Biochemist: The target is a PadR-domain transcription regulator from Actinomycetes: MREPTYFILAALQDKPRHGYAIMARVAELSRQRVTLATGTLYQALDRLAREHLIEVVRDEVVNGRARRHYALTPEGRQALRAEAVRMAEAARVVLRARPA

The starting binder is a nanobody: EVQLVESGGGLVQPGGSLRLSCAASGFTFSSYDFIHWVRRAPGKGEELVARITLSTGYTYYADSVKGRFTISADISKNTAYLQMNSLRVEDTAVYYCAREDYDDSDPDTGDIELHWGQGTLVTVSS

Computed backbone of the complex, before any changes:
């Protein structure tokens, strides 16, 4: 899983979000290491929806504007947690976990 | 100078077909674009009919049109299309093509500004 994808899924752990809120949350969670242009974010969101890792929970036009919110699917939550475990194990190879 | 120009609307009988076109003028569609077909029926608000993501080909359809309408695009012709089959009287509306403009997104609501065409009228009646 690529790092931007990981943080997009992580940005949806607690609640559904619209694209601007996802972009802001990704920057926050990655401590600004991952910042996504708007077009790149929406292309990633549509790809993740096609892969069934997220779903659109609201898709409408209101007052001439597009309104979309995204949520994790169960499959997306599982993929996110599996990747988090993998990265934690990889980090232990270098950090050699130090007990108190 | 930047325009979306719809065409292909008209009068058609129930069960008939129409193909709407949306040609970009003053700019070129890119793989980053999202193109919408939105309709406004008399006395009703806007309804998102279909959307296509040009980079992935991913499509969305309103439940009311699934299986009957097909959105597509030809980037080389700078044009998007809506194929409408099995038309019903309730499909009567002005159909608009719209492109997402990410620069005008609302940070408070996350709503995304759309650049609208002029619309093309579709009338379904016997």
């Amino acid at each position: 899983m690529r790092e931007p994808t990981y943080f997009i899924l992580a940005a949806l752990q607690d609640k559904p979000r619209h694209g601007y809120a996802i972009m802001a949350r990704v920057a926050e969670l990655s401590r600004q290491r991952v910042t996504l242009a708007t077009g790149t974010l929406y292309q990633a969101l549509d790809r993740l929806a096609r892969e069934h890792l997220i779903e659109v929970v609201r898709d409408e036009v209101v007052n001439g504007r597009a309104r979309r919110h995204y949520a994790l699917t169960p499959e997306g939550r599982q993929a996110l947690r599996a990747e988090a475990v993998r990265m934690a194990e990889a980090a232990r190879v270098v950090l050699r976990a130090r007990p108190a | 100078e930047v325009q979306l120009v719809e065409s292909g609307g008209g009068l058609v009988q129930p069960g008939g077909s129409l193909r709407l076109s949306c040609a970009a003028s003053g700019f070129t569609f890119s793989s980053y674009d999202f193109i919408h077909w939105v309709r406004r029926a008399p006395g009703k608000g806007e309804e998102l009919v279909a959307r296509i993501t040009l980079s992935t080909g991913y499509t969305y359809y309103a439940d009311s049109v699934k299986g009957r309408f097909t959105i597509s695009a030809d980037i080389s012709k700078n044009t998007a299309y809506l194929q409408m089959n099995s038309l019903r009287v309730e499909d009567t509306a002005v159909y608009y093509c719209a492109r997402e403009d990410y620069d005008d997104s609302d940070p408070d609501t996350g709503d995304i500004e759309l650049h609208w065409g002029q619309g093309t009228l579709v009338t379904v009646s016997s």

Where is the site?

Structural biologist: It spans target helices bearing Y20, Y42, Q43, D46 and R50, strands bearing D59, V61 and R65 through H69, and loop residues such as H18. Numbering runs sequentially along each chain, without an antibody scheme. Every structure and outcome here is computed rather than measured.

Biochemist: How would binding shift if the binder took on F34→S in CDR1?

Structural biologist: The start has no reliable pose, so F34's contacts are unknown. Binding is predicted to strengthen, making this mutant the reference, our best design so far. S34 only grazes target D46; perhaps phenylalanine fits poorly among its present neighbours.

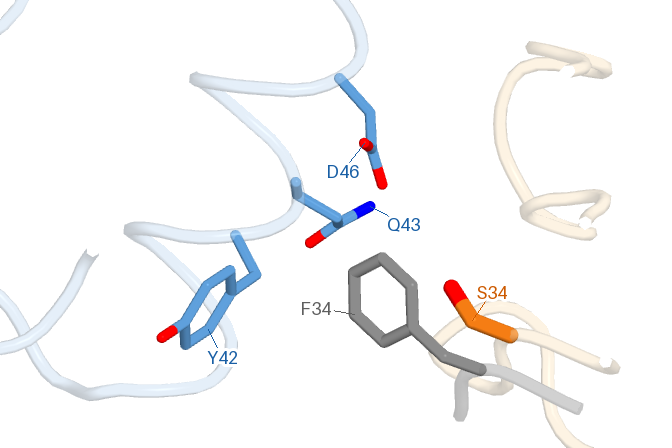
F34→S beside target Y42, Q43 and D46, with the old side chain gray, the new one orange and target residues blue. Here and below, any dashes link polar atoms that lie close in one sampled model; the text follows the consensus of the predictions, so the two can differ.

Biochemist: Is S34→I/S55→Y/I112→G a gain or a loss?

Structural biologist: The serines skim target D46 and Q43, while I112 in CDR3 rests against target Y42 and pairs backbones with target A66. A large predicted loss. No convincing pose remains. Glycine may remove useful packing, but any of these changes could contribute.

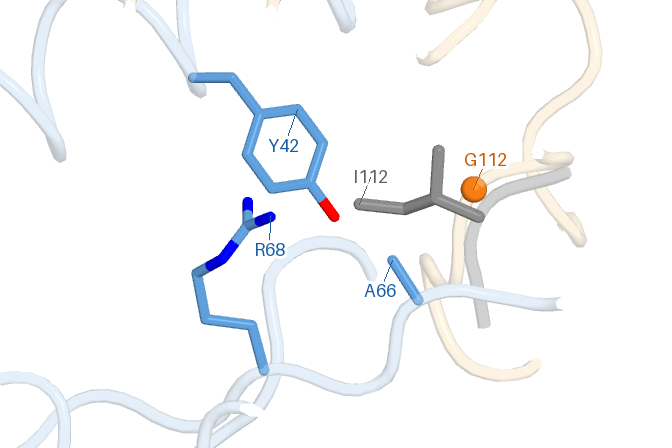
I112→G overlaid on the reference pose, near target Y42, A66 and R68.

Biochemist: True or false: R51→Y/T53→N/G110→A would cost some binding.

Structural biologist: In CDR2, R51 forms salt bridges with target D46 and D59, and T53 hydrogen-bonds to that same D46. G110 in CDR3 makes only glancing contacts. True, the predicted loss is large. The binder has no dependable placement, possibly in part because tyrosine cannot replace arginine's charge.

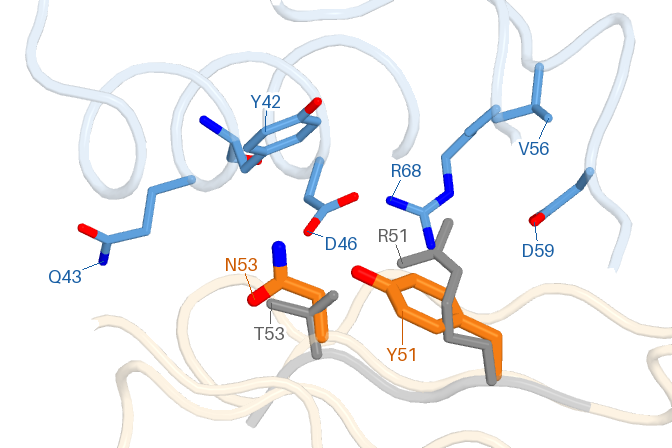
R51→Y/T53→N overlaid on the reference pose, near target D46, D59 and R68.

Biochemist: Is Y32→G worse than the reference?

Structural biologist: Y32 in CDR1 leans on target Q43. No, predicted binding is about equal, and the reference stays. Glycine hardly reaches that glutamine, suggesting the ring's contact adds little.

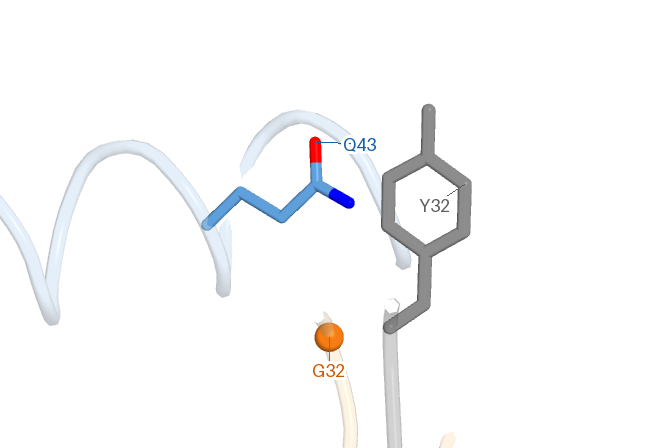
Y32→G beside target Q43.

Biochemist: Rate I112→F: helps, hurts, or neutral?

Structural biologist: I112 contacts target Y42 and the backbone of target A66. Neutral, by prediction, so isoleucine stays. Phenylalanine keeps both interactions and adds packing against target A66 and R68. There seems to be room for a larger hydrophobic group, but no reward.

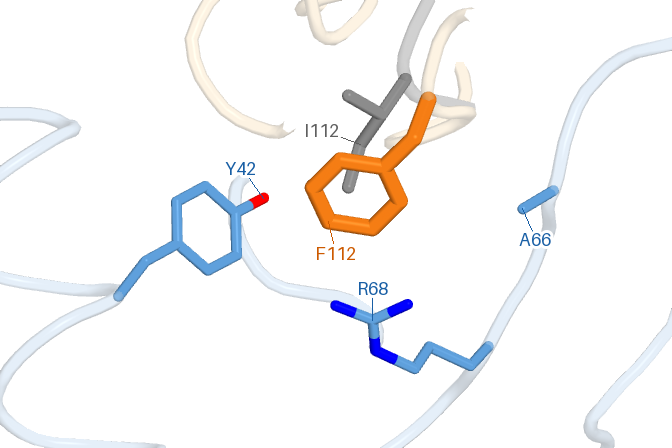
I112→F among target Y42, A66 and R68.

Biochemist: What would L114→E do to binding?

Structural biologist: L114 in CDR3 nestles against target V61, R65 and A66. Predicted binding weakens sharply. No reliable pose emerges. Despite the nearby arginine, this patch probably favors a nonpolar partner, since burying a carboxylate is costly.

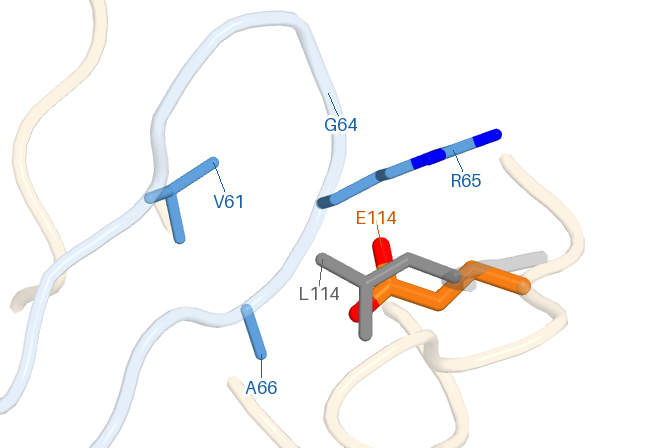
L114→E overlaid on the reference pose, near target V61, R65 and A66.

Biochemist: In your view, is Y32→K/T53→G/Y102→L a gain or a loss?

Structural biologist: Y32 meets target Q43, T53 bonds to target D46, and Y102 in CDR3 lies against target T38 and Y42. A predicted gain, and this becomes the reference. K32 and G53 only brush their partners, L102 retains target Y42, and binder T56 now reaches target R47. Glycine may let CDR2 settle differently, though this mutant cannot apportion credit.

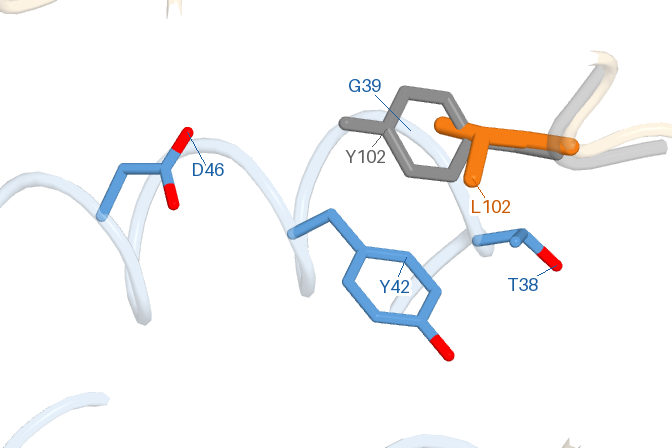
Y102→L near target T38, Y42 and D46.

Biochemist: True or false: Y58→H/P107→R/D108→N would cost binding.

Structural biologist: Y58 in CDR2 covers target A49 and R50; in CDR3, P107 sits on target Y20 and D108 grazes target H18. True, predicted binding drops steeply. All the replacements make only faint contacts, and binder R51 loses its bridge to target D46. New hydrogen bonds elsewhere apparently cannot compensate for the lost packing.

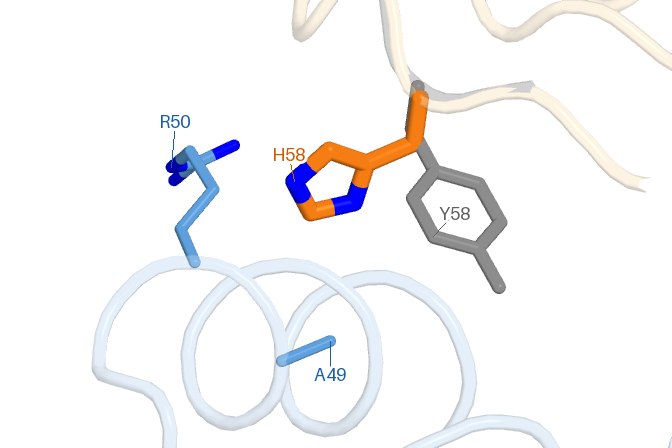
Y58→H near target A49 and R50, with the old binder overlaid on the new pose.

Biochemist: Does K32→Y/L102→Y/I112→P bind worse than the reference?

Structural biologist: K32 skims target Q43, while L102 and I112 share target Y42. Yes, it is predicted to be far worse. Its pose is uncertain. Both tyrosines were tolerated earlier, so I suspect proline, which lacks an amide hydrogen and could disrupt backbone pairing with target A66.

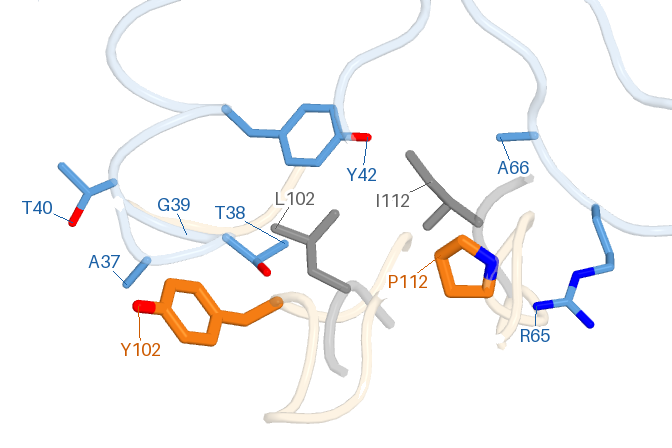
I112→P/L102→Y overlaid on the reference pose, near target T38, Y42 and A66.

Biochemist: Does T109→Y help, hurt, or do neither?

Structural biologist: T109 in CDR3 lightly touches target H18 and R67. It hurts predicted binding. Tyrosine also brushes target Y20 and H69, and binder E113 gains packing against target R65. These contacts do not explain the decline.

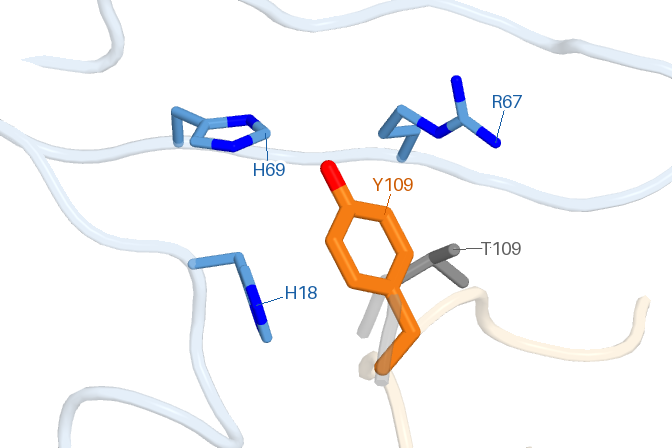
T109→Y beside target H18, R67 and H69.

Biochemist: How would binding shift with I112→A?

Structural biologist: I112 still presses on target Y42 and bonds to target A66. Binding is expected to weaken greatly. No trustworthy pose remains. Alanine can make the same backbone bond, so this lone change suggests that hydrophobic bulk is needed too.

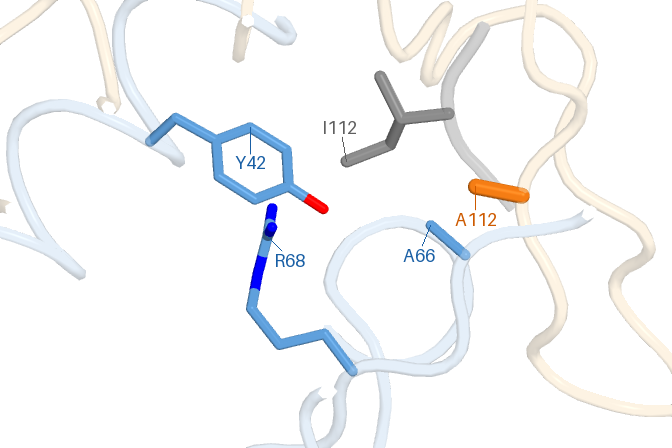
I112→A near target Y42, A66 and R68.

Biochemist: Is the reversal S34→F a gain or a loss?

Structural biologist: S34 now has no consistent target contact. A predicted gain, giving a new reference. Phenylalanine fits against target Y42 and D46. Binder T56 gains a hydrogen bond to that aspartate as R51 loses its bridge there, and binder D111 adds packing against target R67. Removing this ring helped earlier, so the intervening changes probably let it fit.

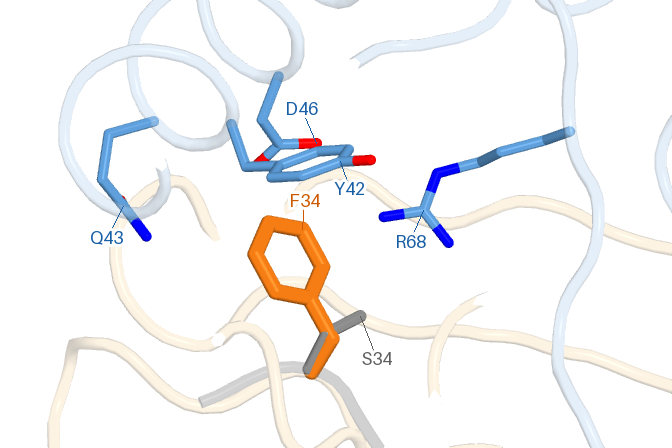
S34→F among target Y42, Q43, D46 and R68.

Biochemist: True or false: F34→I would sacrifice some binding.

Structural biologist: F34 lies against target Y42 and D46. True, and the computed loss is large. Isoleucine merely grazes target R68. Its shorter, branched shape probably cannot fill the ring's space, so hydrophobicity alone seems insufficient.

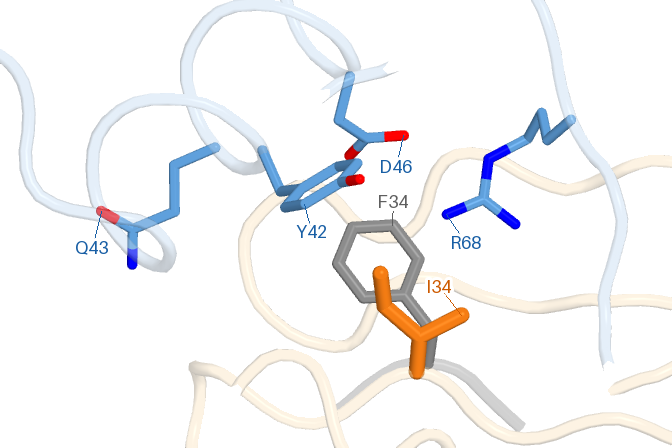
F34→I near target Y42, D46 and R68.

Biochemist: Is G53→S/Y58→R/L114→I worse than the reference?

Structural biologist: G53 skims target D46, Y58 covers target A49 and R50, and L114 meets target V61, R65 and A66. Yes, far worse in the prediction. No clear pose emerges. Arginine could repel target R50, or serine crowd CDR2, or isoleucine misfit; these effects cannot be separated.

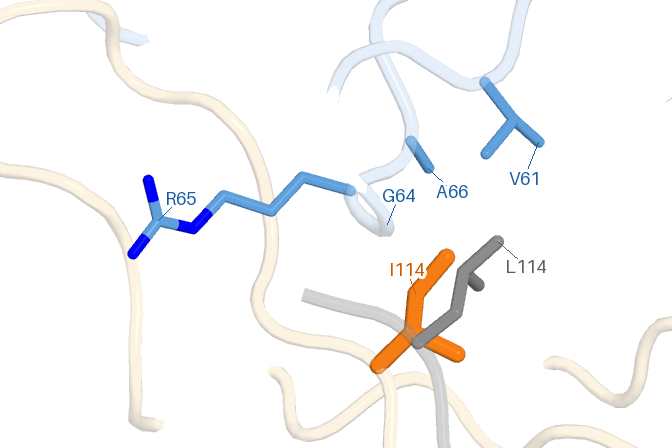
L114→I beside target V61, R65 and A66.

Biochemist: Rate G53→T: helps, hurts, or neutral?

Structural biologist: G53 scarcely contacts target D46. It hurts predicted binding badly. Threonine packs against that aspartate and hydrogen-bonds to it, but binder T56 loses both of those interactions. The threonines seem to compete for one partner, so a new hydrogen bond need not be a net gain. Crowding here might also explain why F34 fared poorly alongside T53 at the start.

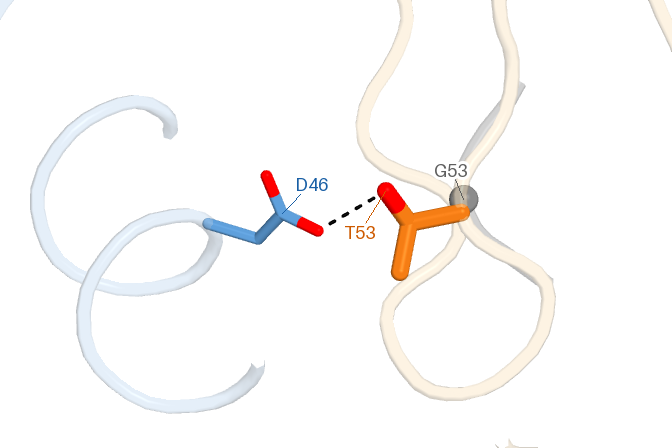
G53→T beside target D46.

Biochemist: How would T109→Y shift binding with F34 restored?

Structural biologist: T109 brushes target H18, R67 and H69. Modelled binding weakens greatly. Tyrosine finds no steady contact, binder D108 loses its backbone bond to target H18, and D111 its packing on target R67. Both attempts suggest that a bulky ring disturbs this stretch of CDR3.

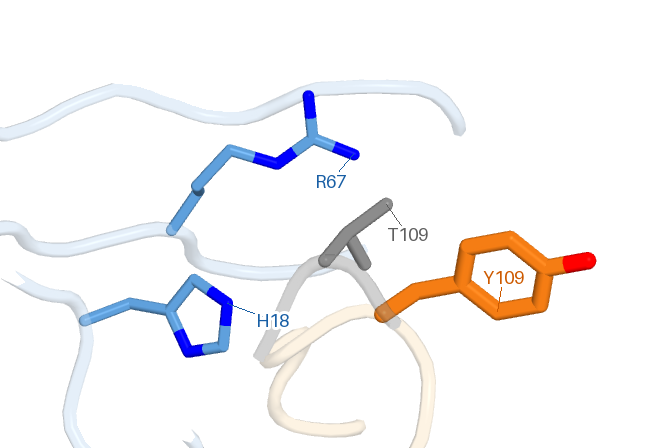
T109→Y near target H18 and R67.

Biochemist: Would you call T56→S/I112→G/E113→F a gain or a loss?

Structural biologist: T56 bonds to target D46 and R50, I112 engages target Y42 and A66, and E113 forms a salt bridge with target R65. A heavy predicted loss. The binder cannot be placed reliably. The alanine mutant suggests that trimming I112 could suffice, though losing the charge pair may contribute.

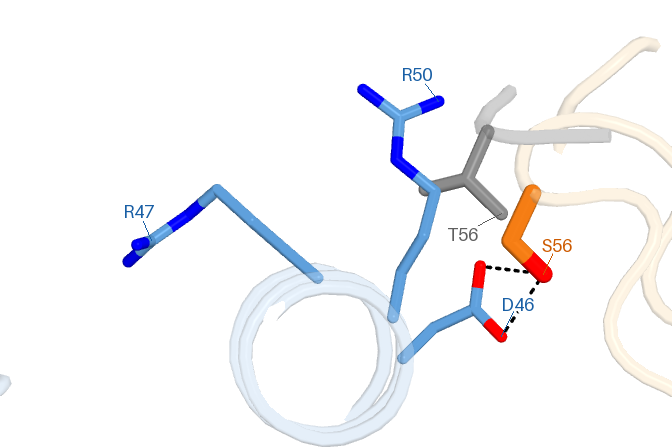
T56→S beside target D46, R47 and R50.

Biochemist: True or false: S31→Y/F34→I/L114→I would cost binding.

Structural biologist: S31 in CDR1 grazes target Q43, F34 meets target Y42 and D46, and L114 covers the patch around target V61. True, much predicted binding is lost. No credible pose remains. F34→I was damaging alone, so the other changes cannot be judged.

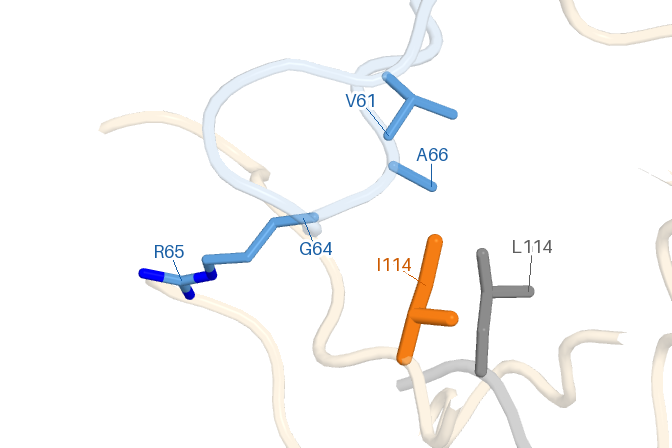
L114→I near target V61, G64, R65 and A66.

Biochemist: Which design ranks best overall?

Structural biologist: The start plus Y32→K/T53→G/Y102→L, with F34 in place: EVQLVESGGGLVQPGGSLRLSCAASGFTFSSKDFIHWVRRAPGKGEELVARIGLSTGYTYYADSVKGRFTISADISKNTAYLQMNSLRVEDTAVYYCAREDLDDSDPDTGDIELHWGQGTLVTVSS

It is predicted to bind far better than the start, with moderate confidence in the interface.

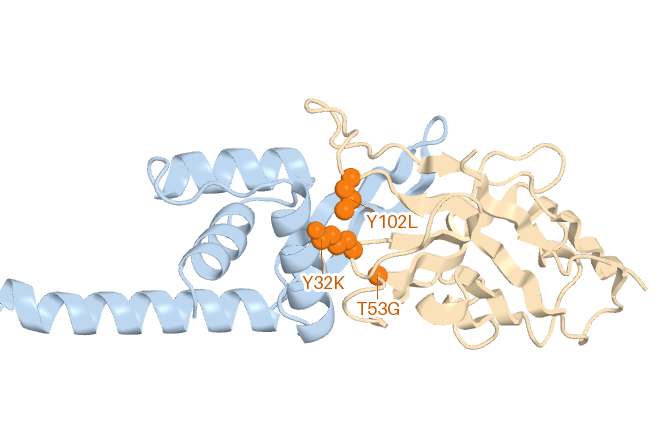
The final complex, target pale blue and binder pale orange, with side chains that differ from the start as orange spheres.

Biochemist: What does this target want from a binder?

Structural biologist: The predictions favor hydrophobic packing around target Y42 from binder F34, L102 and a substantial side chain at 112, either isoleucine or phenylalanine, whose backbone pairs with target A66. With the ring at 34, they favor glycine at 53, leaving T56 to bond with target D46. Binder L114 suits the patch around target V61, joined by framework V38 and W116.

Around that core, binder Y58 covers target A49 and R50, and P107 meets target Y20. Binder R51 pairs with target D59, while binder E100, D111 and E113 pair with target R68, R67 and R65, respectively, although none of these surrounding contacts is tested alone.

The predictions disfavor a small residue, and probably proline, at binder position 112, glutamate at 114, isoleucine at 34, tyrosine at 109, and threonine at 53 alongside F34.